# Nanobody swaps against an Actinoplanes PIN domain-containing protein

Target, a PIN domain-containing protein from Actinoplanes: MIQVRPHILDASALVELFSGHPRLMRLLDDADAGDRFVIVPTLAIAEAQAVLNARQSHWDRILGVRSLLTIDLSPHVAVEIGRLAAPRLARHPVRPPLAGPLMTAQVLHEAQMLNGVIVTRVPEPYDGHDVAVQTI

Starting nanobody, numbered sequentially along the chain: QVKLEESGGGLVQAGRSLRLSCAASEHAFNAVLMGWFRQAPGKERESVAVIFRSTGKTSYADSVKGRFTISRDNAKKTLYLQMNSLKPEDTAVYYCAAFQKEGRSSVSWGQGTQVTVSS

All structures here are predicted, and each effect on binding is judged from computed interface scores rather than measured.

## CDR2 and CDR3 along the target backbone

The first mutant, S59D+G103L+R104Y, is inferior by the score to the starting nanobody, which remains the baseline. In CDR2, S59 lies against target I2 and V4 and hydrogen-bonds to the V4 backbone, while G103 and R104 in CDR3 only graze target D72. The mutant has no reliable predicted pose. A charged aspartate may suit those hydrophobic neighbours poorly, but its effect is not isolated.

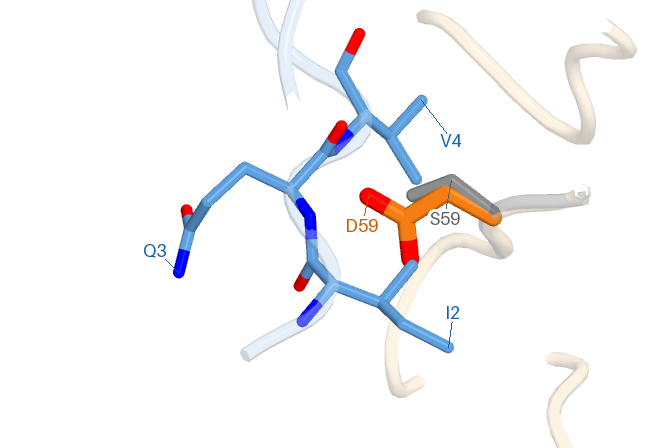
S59D overlaid on the baseline pose near target I2, Q3 and V4, with the old side chain gray, the new one orange and target residues blue. Here and below, any dashes link polar atoms that lie close in one sampled model; the text counts only contacts that most of the models share.

K101R lowers predicted affinity. The binder's K101, in CDR3, hydrogen-bonds to the backbone of target L63, V65 and L68 and rests against G64. Arginine keeps the charge, yet the complex becomes uncertain. Its broad, flat guanidinium probably fits these backbone carbonyls less well than lysine's compact ammonium.

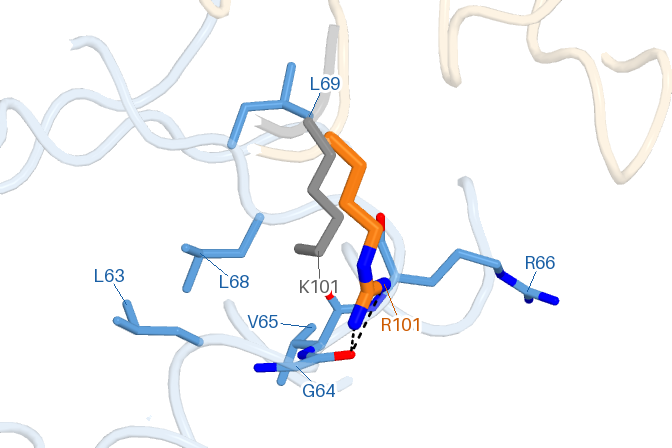
K101R beside target L63 to R66, L68 and L69.

With T58W+S59L+S106F, the modelled interface deteriorates sharply. Binder T58 has only a glancing contact with target I2, but S59 bonds to the target V4 backbone, and CDR3's S106 bonds to the target T70 backbone while touching I71. Bulky hydrophobic groups replace small hydroxyl-bearing ones, and no dependable pose emerges. Crowding and lost hydrogen bonds are both plausible causes.

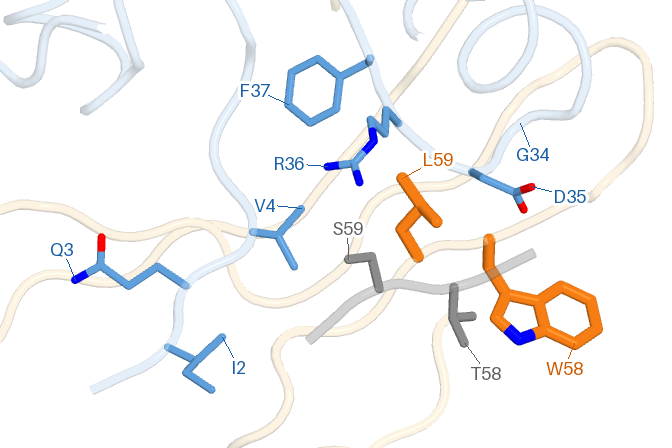
S59L and T58W near target I2 to V4 and G34 to F37.

K101N underperforms badly in silico, and the nanobody's placement is unresolved. Asparagine can donate hydrogen bonds, but it is neutral and probably too short to reach the target carbonyls that lysine engages.

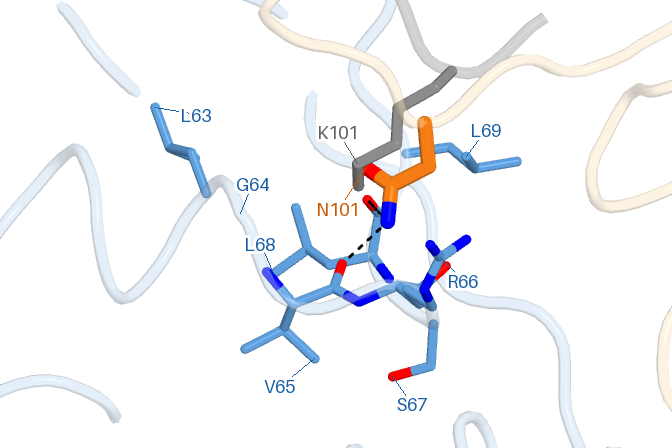
K101N beside the target stretch from L63 to L69.

## The surface around target F37 and L69

V32S+S59T+F99Y is computed to be strongly unfavorable. In the baseline, V32 of CDR1 meets target L69, and F99 of CDR3 covers target F37, L69 and L114. The swaps bring hydroxyls to this hydrophobic patch and add a methyl branch at binder position 59. Either change could be costly, and there is no trustworthy pose to distinguish them.

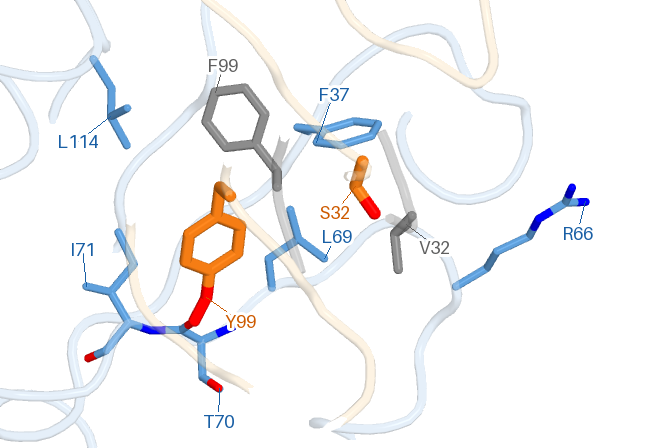
F99Y and V32S with target residues including F37, L69 and L114.

Predicted affinity is lower for F52I. The CDR2 ring of F52 spans target G34, R36, F37 and S67, whereas the mutant cannot be placed with confidence. Isoleucine, which branches close to the backbone, may have an unsuitable shape for this surface.

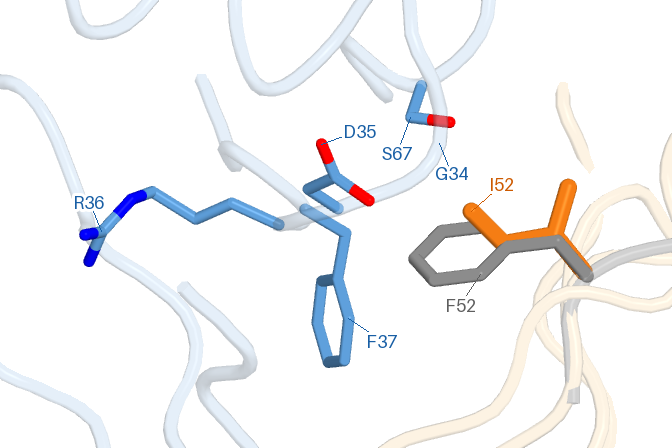
F52I overlaid on the baseline pose near target G34 to F37 and S67.

## The target's N-terminus and R66 to D72

S54W+S59G+S106K outperforms the baseline in silico by a wide margin and replaces it. In CDR2, W54 lies against target R66, which serine hardly reached, and an indole offers a broad face for an arginine side chain. G59 gives up serine's hydrogen bond and only skims target I2 and V4. K106 likewise loses the bond to the target T70 backbone.

Elsewhere, framework S47 gains hydrogen bonds to target N115, and binder K57 gains contact with target I2. Removing the side chain at 59 may let the nanobody settle differently, although no single swap can take the credit.

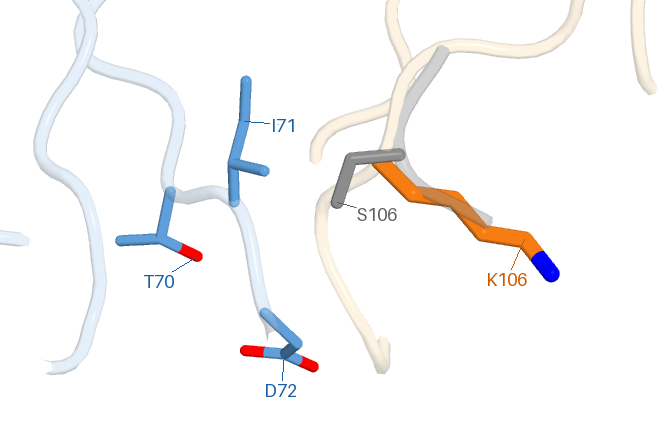
S106K beside target T70, I71 and D72.

W54R+K57R+S105T leaves predicted affinity essentially unchanged and is not kept. Binder R54 still contacts target R66 and adds hydrogen bonds to the backbone of target D32 and A33, a gain perhaps cancelled by repulsion between the arginines. Binder R57 preserves lysine's contact with target I2 and salt bridge to target D35. In CDR3, neither S105 nor T105 engages the target consistently.

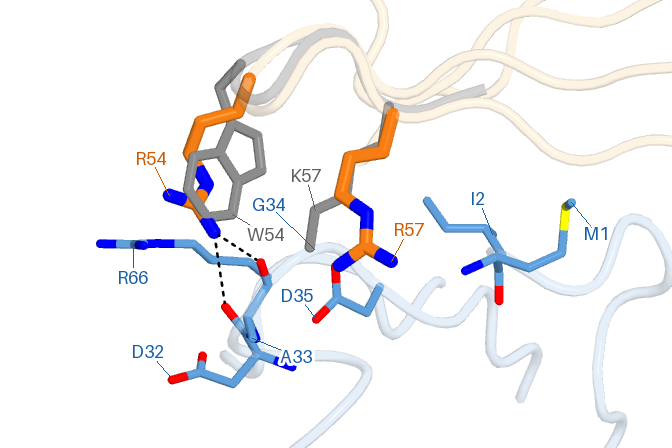
W54R and K57R with target M1, I2, D32 to D35 and R66.

K101Y is far inferior by the score. Tyrosine removes the ammonium that bonds to the backbone of target L63, V65 and L68, and no convincing complex is predicted. Together with the arginine and asparagine mutants, this suggests that the site needs lysine's combination of reach and a small charged tip.

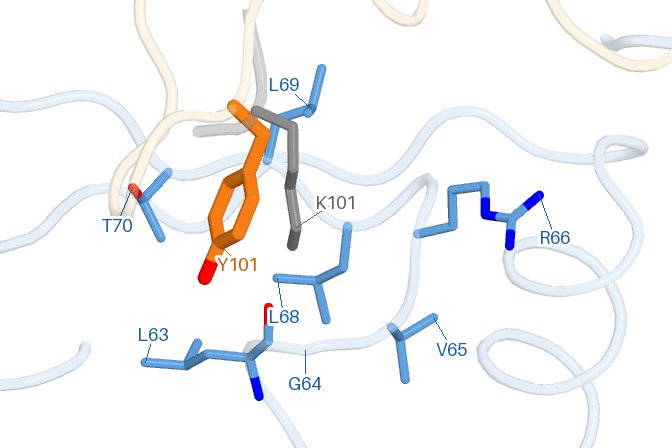
K101Y overlaid on the baseline pose near target L63 to R66 and L68 to T70.

## The patches at target V4, G34 and L114

The modelled interface deteriorates greatly with V50L+F99W+K106R. Local contacts persist: CDR2's L50 still meets target V4, W99 covers target F37, L69 and L114, and R106 stays at the fringe of target T70. However, binder S47 loses its contact with target V4 and its hydrogen bonds to N115. The larger side chains may be propping the framework away from the target.

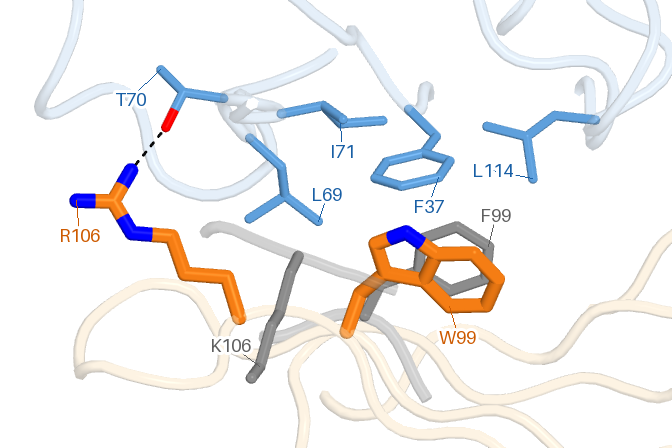
F99W and K106R with target F37, L69 to I71 and L114.

F52I+G59I+S105G gives much lower predicted affinity and an uncertain pose. Baseline F52 touches target I2, G34 and S67, and isoleucine there was already unfavorable in the starting nanobody. Binder I59 may also crowd target I2 and V4, while S105 has no stable contact to lose.

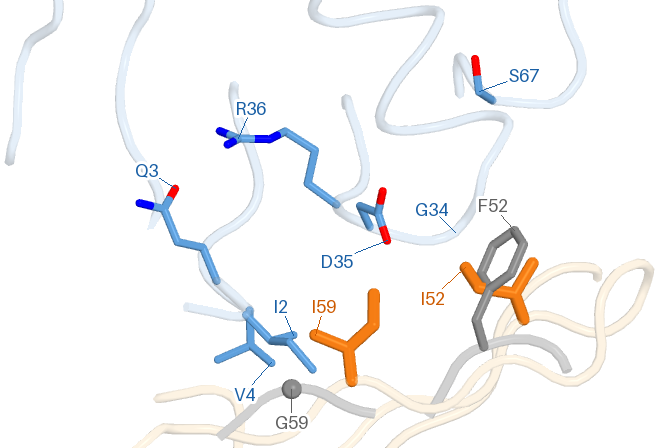
G59I and F52I near target I2 to V4, G34 to R36 and S67.

F52L+T58S+V107I is superior by the score and becomes the baseline. Binder L52 keeps contact with target I2 and G34 but lets go of S67. Binder S58 forms a backbone-to-backbone hydrogen bond with target I2, although K57 loses its contact there. In CDR3, I107 retains target I71 and also reaches L114, as might be expected of a longer hydrophobic side chain. Leucine may suit position 52 better than isoleucine because it branches farther out, but the gain belongs to the swaps as a set.

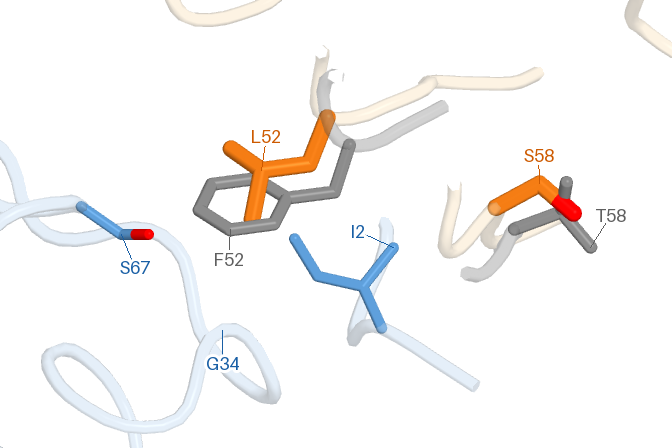
F52L and T58S with target I2, G34 and S67.

L33F+G59L+F99L is computed to be highly unfavorable. In the baseline, CDR1's L33 sits against target F37, F99 meets target L69 and L114, and G59 brushes target M1, I2 and V4. The mutant has no well-defined pose. Crowding at 59 would fit the earlier mutants, though reshaping the hydrophobic contacts may also matter.

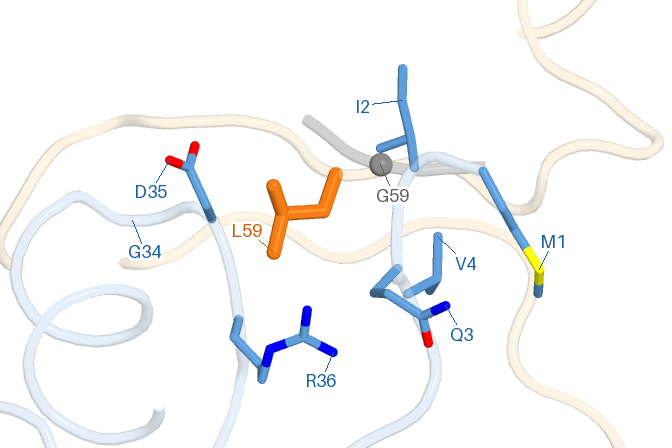
G59L near target M1 to V4 and G34 to R36.

## The target loops at A33 and V65

T55N improves the modelled interface and is carried forward. Both threonine and asparagine at this CDR2 position make only marginal contact with target A33 and G34, so the contacts do not explain the gain.

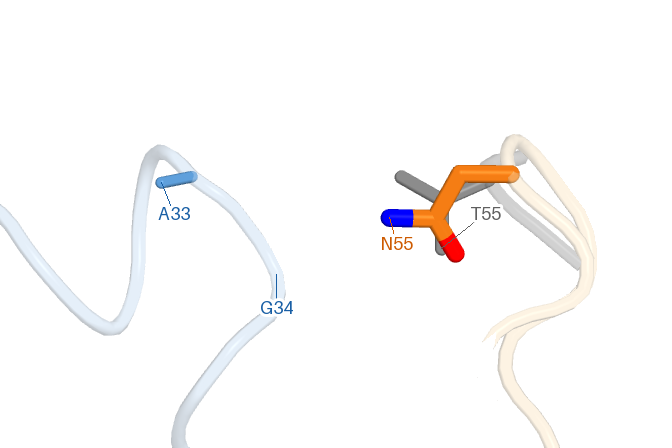
T55N beside target A33 and G34.

N55P+K57R+S58N underperforms heavily in silico. Binder R57 keeps the salt bridge to target D35 and the bond to the A33 backbone, and N58 keeps the backbone pairing with target I2. However, P55 grazes target R66 in place of A33 and G34, and binder W54 loses target G34. Proline's rigid backbone may distort the CDR2 turn.

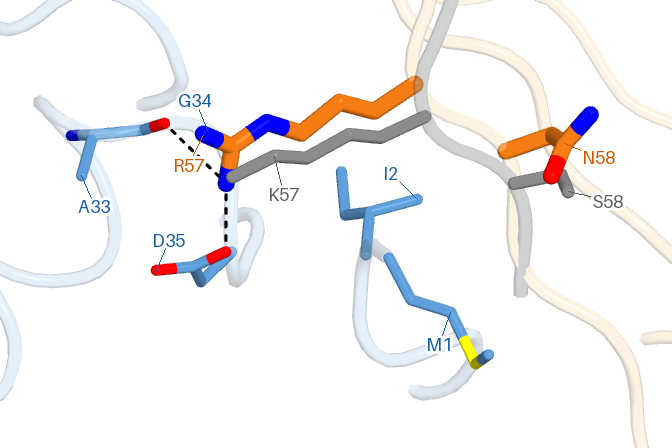
K57R and S58N with target M1, I2 and A33 to D35.

For S58W+G59W+K101Y, predicted affinity is far lower, and the binding mode is unclear. Binder S58 and G59 lie close along the target's N-terminus, where tryptophans probably lack room. K101Y again removes lysine's hydrogen bonds to the target backbone, a swap already very unfavorable alone.

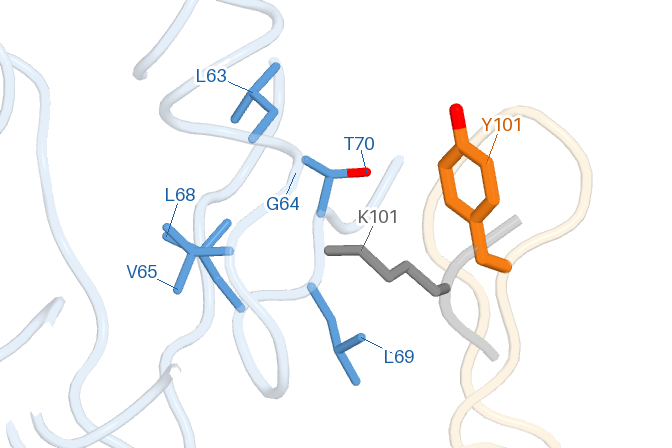
K101Y overlaid on the baseline pose near target L63 to V65 and L68 to T70.

W54S+N55T+G59S is markedly inferior by the score. Baseline W54 covers target A33, G34 and R66, whereas S54 scarcely reaches R66 and T55 just brushes target D32. Binder S59 gains a hydrogen bond to the target G34 backbone, but L52's contact and S58's bond with target I2 disappear, as does S47's backbone bond to target N115. The new bond apparently cannot offset these wider losses.

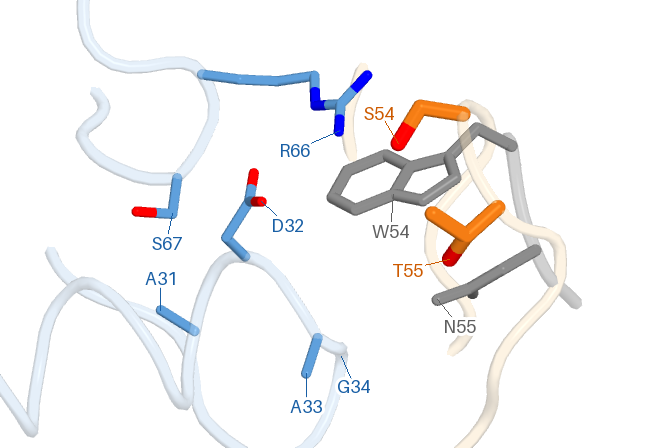
W54S and N55T near target A31 to G34, R66 and S67.

## The whole interface

The best design carries F52L+S54W+T55N+T58S+S59G+S106K+V107I. It is far superior to the start by the score, and its interface is predicted with confidence.

Final sequence: QVKLEESGGGLVQAGRSLRLSCAASEHAFNAVLMGWFRQAPGKERESVAVILRWNGKSGYADSVKGRFTISRDNAKKTLYLQMNSLKPEDTAVYYCAAFQKEGRSKISWGQGTQVTVSS

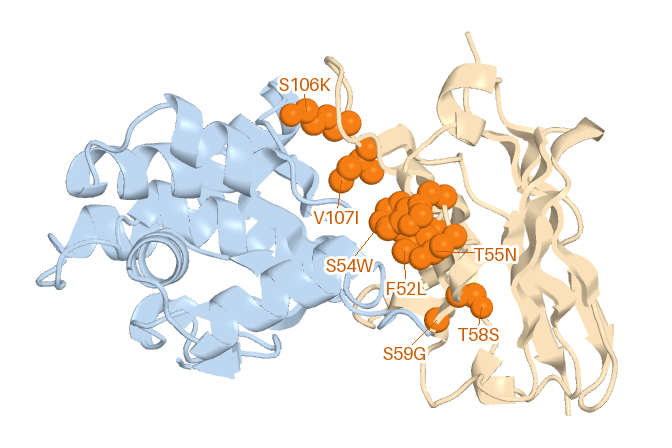
The final complex, with the target pale blue, the binder pale orange and side chains that differ from the start as orange spheres.

The predictions favor a binder that covers target F37, L69, I71 and L114 with hydrophobic side chains, here V32, L33, F99, I107 and W109. They favor lysine specifically at 101, bonding to the backbone of target L63, V65 and L68. Positive residues also meet the target's acids, with K57 pairing with D35 and, in the final model, K106 with D72.

In CDR2, the preferred combination has leucine at 52 against target I2 and G34, tryptophan at 54 over target A33, G34 and R66, asparagine at 55, and serine and glycine at 58 and 59 along the target's N-terminus. Of these, only the gain from N55 is isolated.

The predictions disfavor replacing K101 and placing isoleucine at 52. On the evidence of combined swaps, they also argue against a side chain at 59, proline at 55, changes to F99, and added bulk that may draw framework S47 away from target V4 and N115.